Researcher: The starting design is a 64-residue minibinder against a MORN repeat protein from Plasmodium falciparum.

Target: MCVNSYGCLYLFLKKQGNFENGKKKGIGFQRYQNGDFYYGEWENNKKNGKGIYYFYSTKEYYCGEWNKGNFNNGSWVISEDVKYVGTYFKNKPKFKGNFLFSNNMKINVFFHQFVNLSNMNEEEIQLIWKNV

Starting design: GSKKIKVTAIYGDLTVTVETVSDDEYELVAKKGDKVLIKKRKPLKNPTSRQAIRIAVLTMYKLQ

Predicted starting complex, target first:
Amino acid sequence: MCVNSYGCLYLFLKKQGNFENGKKKGIGFQRYQNGDFYYGEWENNKKNGKGIYYFYSTKEYYCGEWNKGNFNNGSWVISEDVKYVGTYFKNKPKFKGNFLFSNNMKINVFFHQFVNLSNMNEEEIQLIWKNV
Amino acid sequence: GSKKIKVTAIYGDLTVTVETVSDDEYELVAKKGDKVLIKKRKPLKNPTSRQAIRIAVLTMYKLQ
């Protein structure tokens, strides 16, 4: 189960705090230098299975399925009022998904990611709002 | 290094574009057809694609 309130997960991890030292299987916790953390399943020292990654600077999180260290599908919780549910490539939304708003509005979107192979410092993303 | 990011949200003839213009600034442009509804620059240090998507989506939502 993903956390119903991210505050509850934060308090639990603060108390349990030490799955960081090389757990290669099962459920573990990893805090990163920038304040981010991951709590969830691991395999071969990589995030793999169900898990939550919390972005400290923006207070957003990814909750869902991880594969070989990358977020694959699930929720990107942006705030109390907005989340995205869909699939991801290189930890960014790609293809079909939905934005869900606190007023029960649901918007279908399709994400295109464009990679400039001639200049890897350039990134372009297009999303198409398909429904209202 | 600084990363150059451009995010475009499209709904019919309504477009919202968020584009980095320097390491510390982005430009937000919203258009309906050829008509410019919003054009402004705002500070944002070391923007990420996630932040740019968030800005584009919230802007598009507000224009509904």

How does the binder sit?

Modeller: Every structure and outcome here reflects a computed prediction of the interface, with no laboratory measurement behind it. The binder's first strand pairs with the target's N121 to W129 stretch through backbone hydrogen bonds. Its helix covers a largely hydrophobic sheet: binder I53 meets target W76 and F111, binder V57 meets target F99, and binder Y61 meets target F101 and M105. Binder R50 and R54 form salt bridges with target E60.

Researcher: What does I10H+I53V+L58K do to the binder?

Modeller: It is expected to hurt, so the starting design remains the working design. On the strand, H10 keeps the backbone pairing but trades packing against target Q126 for a hydrogen bond. On the helix, the shorter V53 loses target P93, while position 58 stays peripheral. Lost packing may be the cost, though no mutation is isolated.

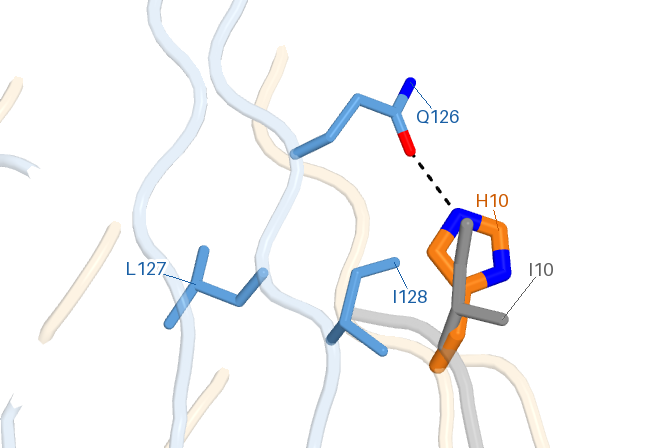
Binder I10H beside target Q126, L127 and I128, with the old side chain gray, the new one orange and target residues blue. Here and below, any dashes link polar atoms that lie close in one sampled model; only those that persist from model to model count as bonds in the text.

Researcher: And V7S, on the first strand?

Modeller: That is expected to enhance affinity, and S7 enters the working design. Valine only grazes target I125 and L127, and serine grazes just I125. Binder V57 gains packing against target L127, but the contacts at position 7 do not explain the improvement.

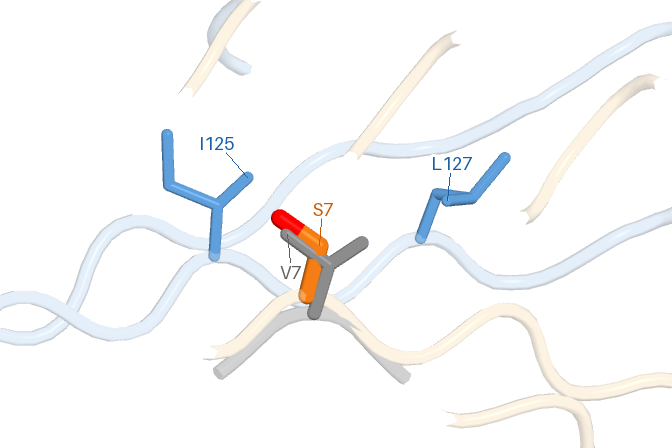
Binder V7S with target I125 and L127.

Researcher: What about A9V, further along that strand?

Modeller: Here it is expected to reduce affinity, and alanine stays. Valine adds target W129 to alanine's contact with L127, but binder V57 loses both of those residues. In this setting, the strand may gain its packing at the helix's expense.

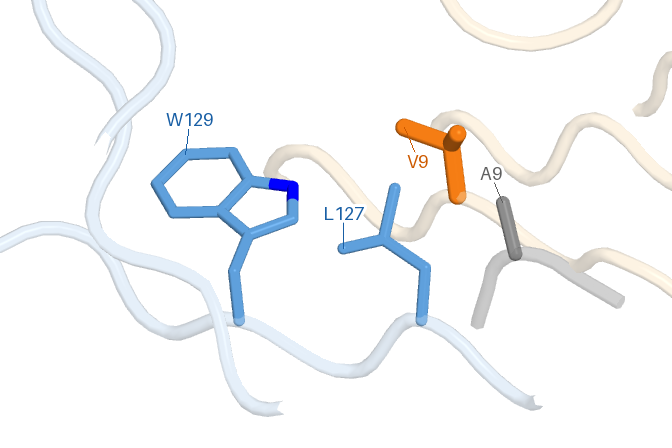
Binder A9V with target L127 and W129.

Researcher: How does I10W+I53M+V57W fare?

Modeller: This mutant is expected to hurt badly and is dropped. Binder W10 keeps its backbone bonds but loses target I128, and M53 loses target W76. Binder W57 reaches further, adding target V82 and F101, while binder Y61 loses its hydrogen bond to target N103. The added bulk may disturb how the helix sits, even as it touches more residues.

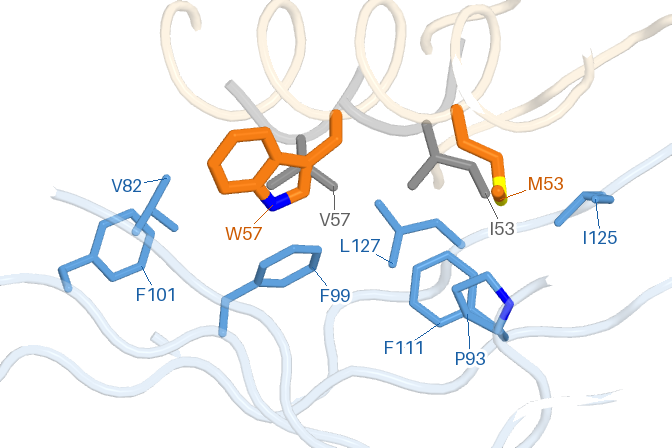
Binder V57W and I53M among target V82, P93, F99, F101, F111, I125 and L127.

Researcher: And S2I, in the N-terminal loop?

Modeller: Predicted affinity is essentially unchanged, so serine stays. Either side chain merely brushes target N121, which appears to leave isoleucine little surface to bury itself against.

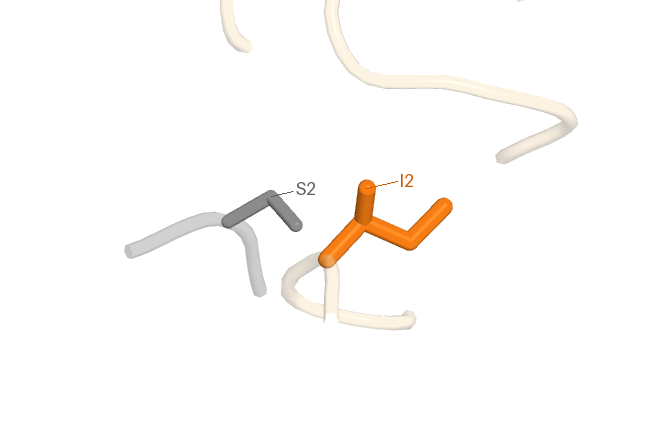
Binder S2I, with no target residue near enough to draw.

Researcher: What happens with R50K, on the helix?

Modeller: It is expected to reduce affinity sharply, and arginine is retained. Lysine preserves the salt bridge to target E60 and the packing against Y62 and W76, but loses target F55 and the hydrogen bond to T58. Binder S49 also loses its hydrogen bond to target E123. Charge alone seems insufficient; arginine's longer reach and flat end may suit this aromatic patch.

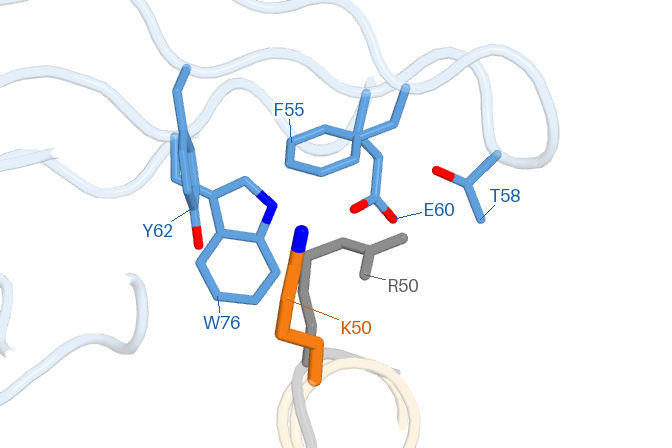
Binder R50K with target F55, T58, E60, Y62 and W76.

Researcher: What about S7V+R50L?

Modeller: The pair is expected to make little difference, and the working design stands. Restoring V7 comes with the loss of binder V57's contact with target L127. Binder L50 gives up arginine's polar bonds but still lies against target F55, Y62 and W76. Leucine and arginine both reach F55 and lysine does not, so covering these rings may matter more than charge, although S7V clouds the comparison.

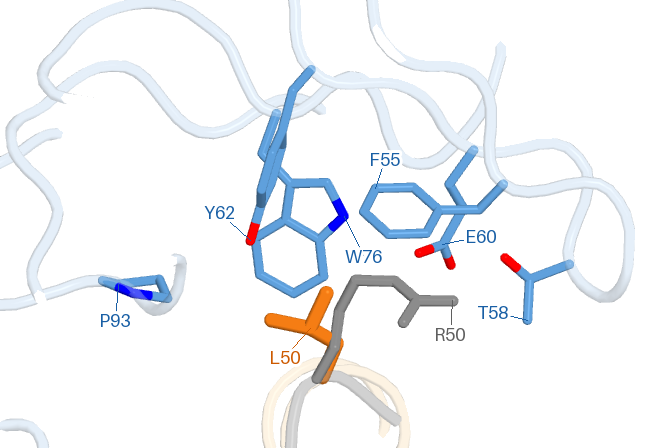
Binder R50L with target F55, T58, E60, Y62, W76 and P93.

Researcher: And S7D+Q64F, on the strand and at the C-terminus?

Modeller: Together they are expected to help, and both join the working design. Binder D7 packs against target L127 and hydrogen-bonds to W129. Where glutamine only skimmed target W129, F64 settles against target F101, M105 and I107, a hydrophobic patch suited to a phenyl ring. The pose shifts and the strand pairing slides: binder S2 now bonds to target E123, and binder K4 gains target I125 while releasing N121. Neither mutation can take sole credit.

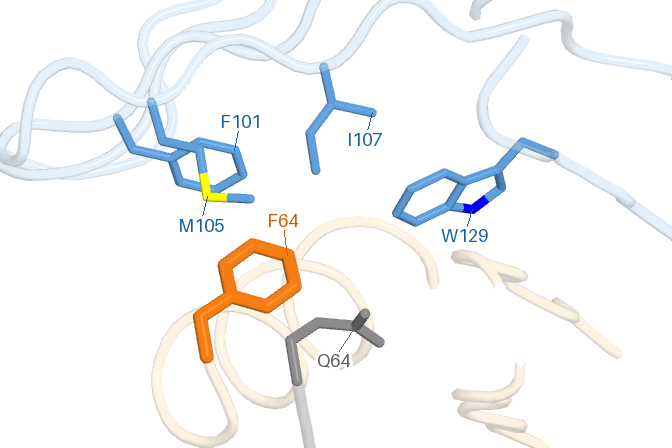
Binder Q64F with target F101, M105, I107 and W129.

Researcher: What comes of K4A+I5V+F64Y?

Modeller: That combination is expected to reduce affinity and is set aside. Binder A4 keeps its backbone bonds but loses the salt bridge to target E122, and the smaller V5 scarcely reaches target I125. Binder Y64 holds target M105 but loses F101 and I107, perhaps because its hydroxyl fits that nonpolar patch poorly. Any of these losses could contribute.

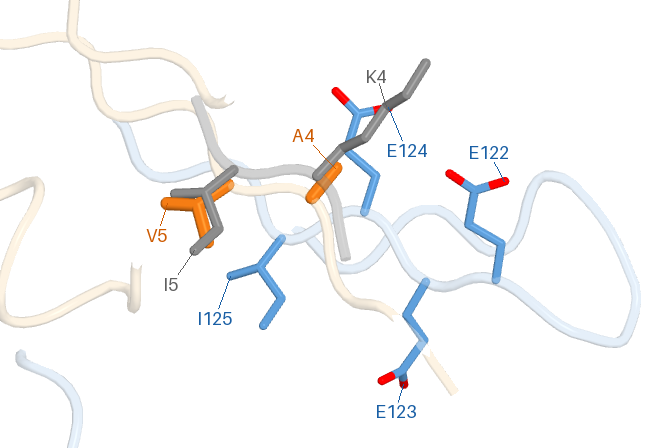
Binder K4A and I5V along target E122, E123, E124 and I125.

Researcher: How about I5Y+A56Y?

Modeller: It is expected to hurt severely, so neither is kept. Beforehand, binder I5 on the strand rests against target I125, and A56 on the helix lies just within reach of target W129. The mutant cannot be placed reliably, so its contacts are unknown. The tyrosines may be too large for these sites, but that is a guess.

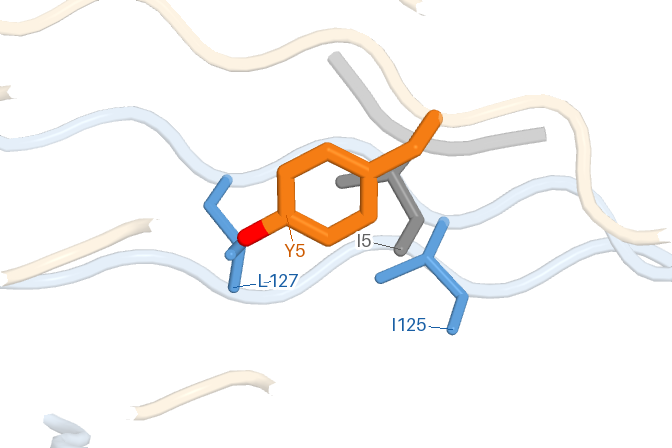
Binder I5Y, overlaid on the earlier design's pose, with target I125 and L127.

Researcher: And Y11R+Y61F?

Modeller: These are expected to reduce affinity greatly, and both tyrosines stay. Binder Y11 lies against target M105, I107 and N131, whereas R11 meets only W129. Without the hydroxyl, binder F61 loses the hydrogen bond to target S102, along with contact to D81 and N103, though it keeps F101 and adds M105. The pose shifts toward the starting strand pairing. Either tyrosine might be helping to anchor this end.

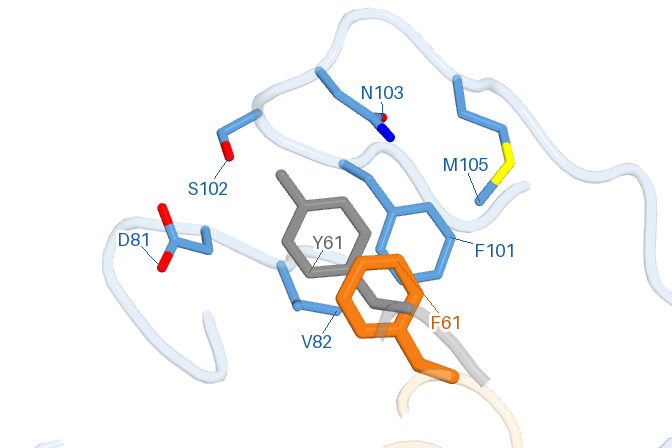
Binder Y61F with target D81, V82, F101, S102, N103 and M105.

Researcher: What does G12I+M60F+Y61R do?

Modeller: It is expected to hurt a great deal and is not carried forward. In the loop, I12 loses glycine's backbone hydrogen bond to target N131. On the helix, F60 adds target I107, and R61 forms a salt bridge with target D81 while losing S102 and N103. The pose shifts, and binder S2 and K4 lose backbone bonds to the target strand. That weakened pairing may outweigh the local gains, but which mutation causes it is unclear.

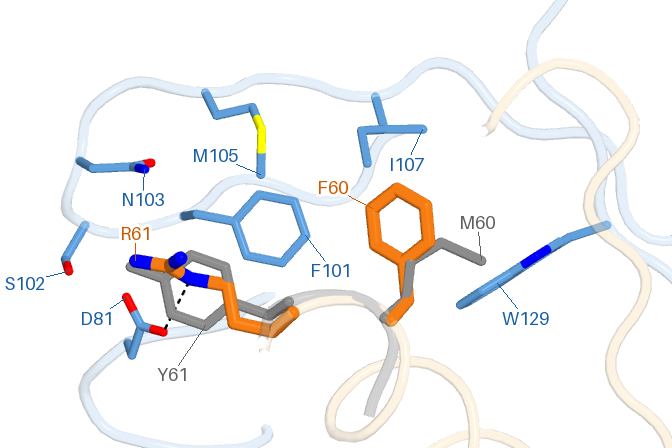
Binder Y61R and M60F with target D81, F101, S102, N103, M105, I107 and W129.

Researcher: What about K4R+D7I+V57Y?

Modeller: This mutant is expected to reduce affinity substantially, leaving the working design as it is. Binder R4 touches target E122 without lysine's salt bridge, and I7 meets target I125 but cannot make aspartate's hydrogen bond to W129. Although larger than valine, binder Y57 loses target I78 and V82. The binder also moves back toward its starting pairing. As with tryptophan, a large ring at 57 may fit poorly, but neither appears on its own.

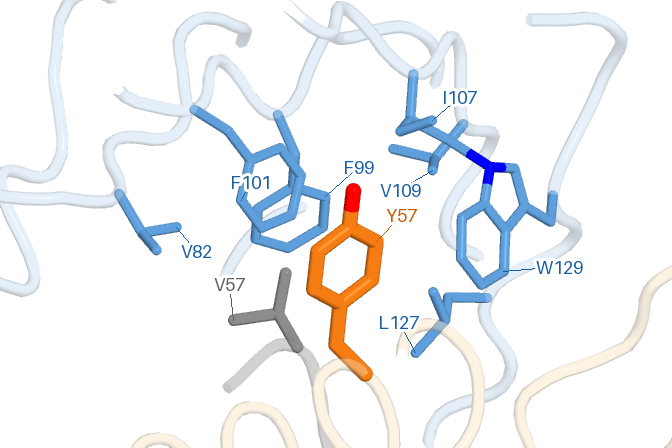
Binder V57Y among target V82, F99, F101, I107, V109, L127 and W129.

Researcher: And A9V on the present working design?

Modeller: It is expected to hurt markedly and is rejected. Alanine here touches target W129, and valine adds L127. The pose shifts, however: binder K4 returns to target N121, and binder I5 leaves target I125. Valine may favor the original strand alignment, which could be at odds with binder D7.

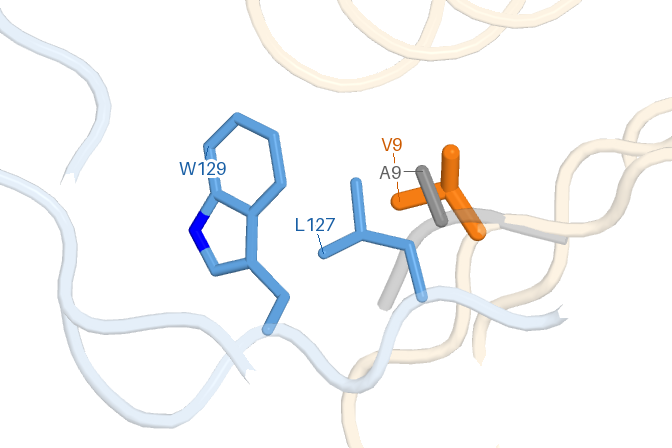
Binder A9V beside target L127 and W129.

Researcher: How does R50A+Y61N come out?

Modeller: The pair is expected to reduce affinity steeply, and neither is adopted. Binder A50 retains only target W76, losing F55, T58 and E60. Binder N61 retains only target F101, losing D81, S102 and N103. Shortening these side chains probably loosens both ends of the helix.

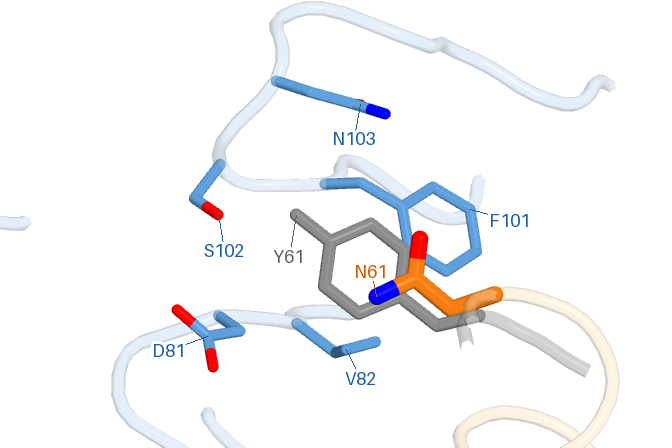
Binder Y61N with target D81, V82, F101, S102 and N103.

Researcher: What about D7V+T20S+F64L?

Modeller: That is expected to hurt considerably, so the working design holds. Binder V7 loses the hydrogen bond to target W129, and the starting pairing returns. Binder L64 touches target W129 but leaves the F101, M105 and I107 patch that phenylalanine covers, a plausible cost. Position 20, on the binder's second strand, has no consistent target contact with either side chain.

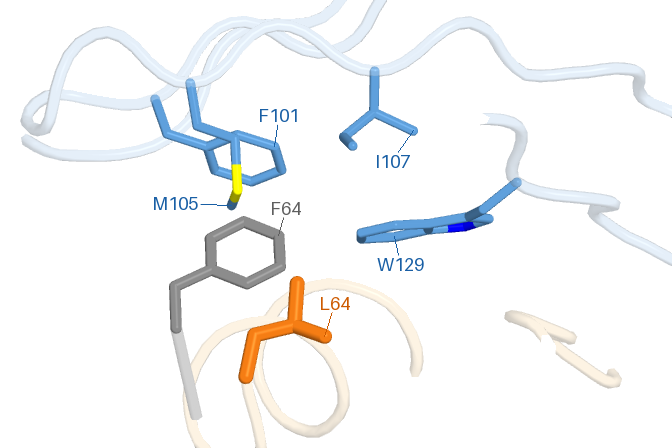
Binder F64L with target F101, M105, I107 and W129.

Researcher: And T8L+A9R?

Modeller: They are expected to reduce affinity by a wide margin and are discarded. Binder L8 rests against target L127 but loses threonine's backbone bonds to L127 and W129, while binder R9 hardly engages either residue. Binder K6 and D7 lose hydrogen bonds to the same target stretch. Threonine favors strands, and a long charged side chain suits a hydrophobic surface poorly, so either mutation could undo the pairing.

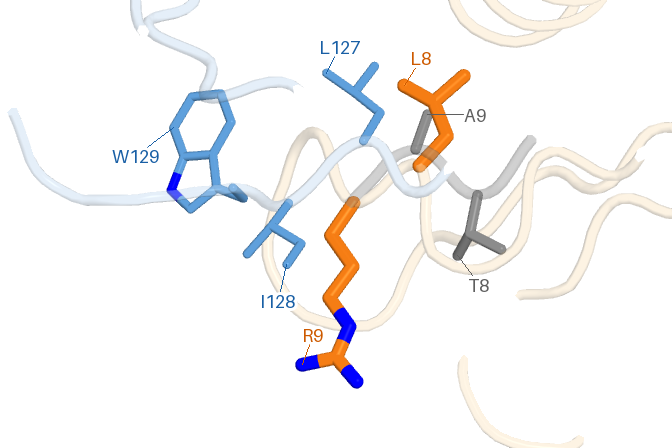
Binder T8L and A9R along target L127, I128 and W129.

Researcher: What happens with D7V+A9V+Y61R?

Modeller: This mutant is expected to enhance affinity and becomes the working design. The strand returns to its starting alignment, with binder V7 against target I125 and binder V9 against target L127 and W129. Binder R61 exchanges tyrosine's hydrogen bond to target S102 for a salt bridge with D81, while still touching F101. Each mutation appears in an earlier mutant that fares worse, A9V even by itself, so context matters. Perhaps the valines suit this alignment together, but their share cannot be separated from arginine's.

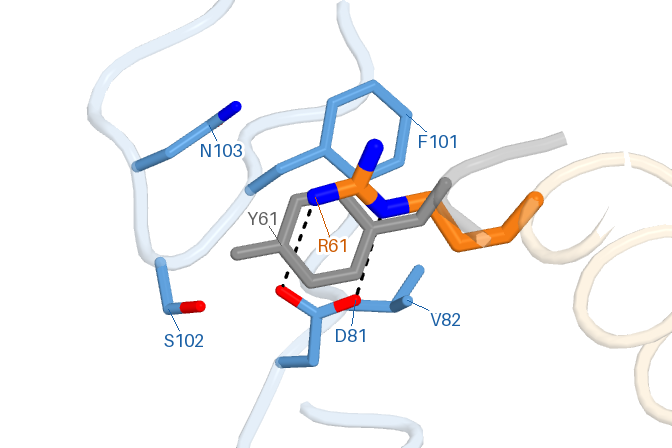
Binder Y61R with target D81, V82, F101, S102 and N103.

Researcher: Which design is best overall?

Modeller: That working design, which differs from the start by A9V+Y61R+Q64F. The combination is expected to enhance affinity greatly over the start, and its interface is predicted with confidence.

Final design: GSKKIKVTVIYGDLTVTVETVSDDEYELVAKKGDKVLIKKRKPLKNPTSRQAIRIAVLTMRKLF

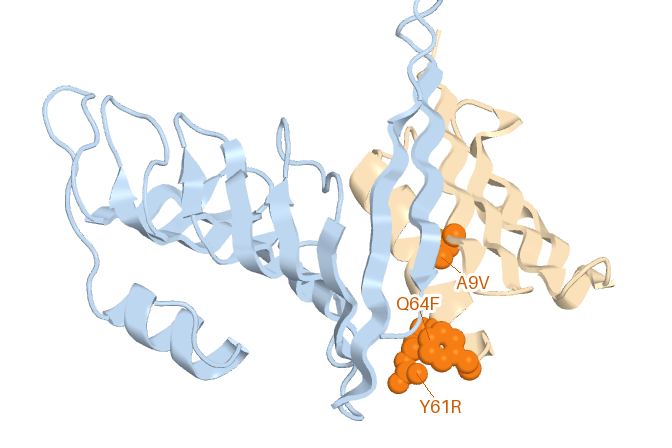
The whole final complex, target pale blue and binder pale orange, with side chains that differ from the start as orange spheres.

Researcher: What does this target want from a binder?

Modeller: The predictions favor a strand whose positions 4, 6, 8 and 10 pair through their backbones with target N121 to W129. Compact hydrophobic residues at binder 7 and 9 cover target I125, L127 and W129, though valine at 9 is favored only alongside V7 and R61. Binder Y11 adds ring packing and a hydrogen bond to target N131.

On the helix, they favor arginine at 50, or possibly leucine, to cover target F55 and W76, and moderately sized hydrophobic residues at binder 53 and 57. Binder 61 does best touching target F101 while making a polar bond, as arginine does with target D81. Just beyond the helix, phenylalanine at 64 suits target F101 and M105.

They disfavor lysine at binder 50. With less certainty, since the mutations come in groups, they also disfavor large rings at 5, 56 or 57, arginine at 9, short side chains at 50 or 61, and tyrosine or leucine at 64. Because the strand can slide, each side chain is best judged together with its neighbours.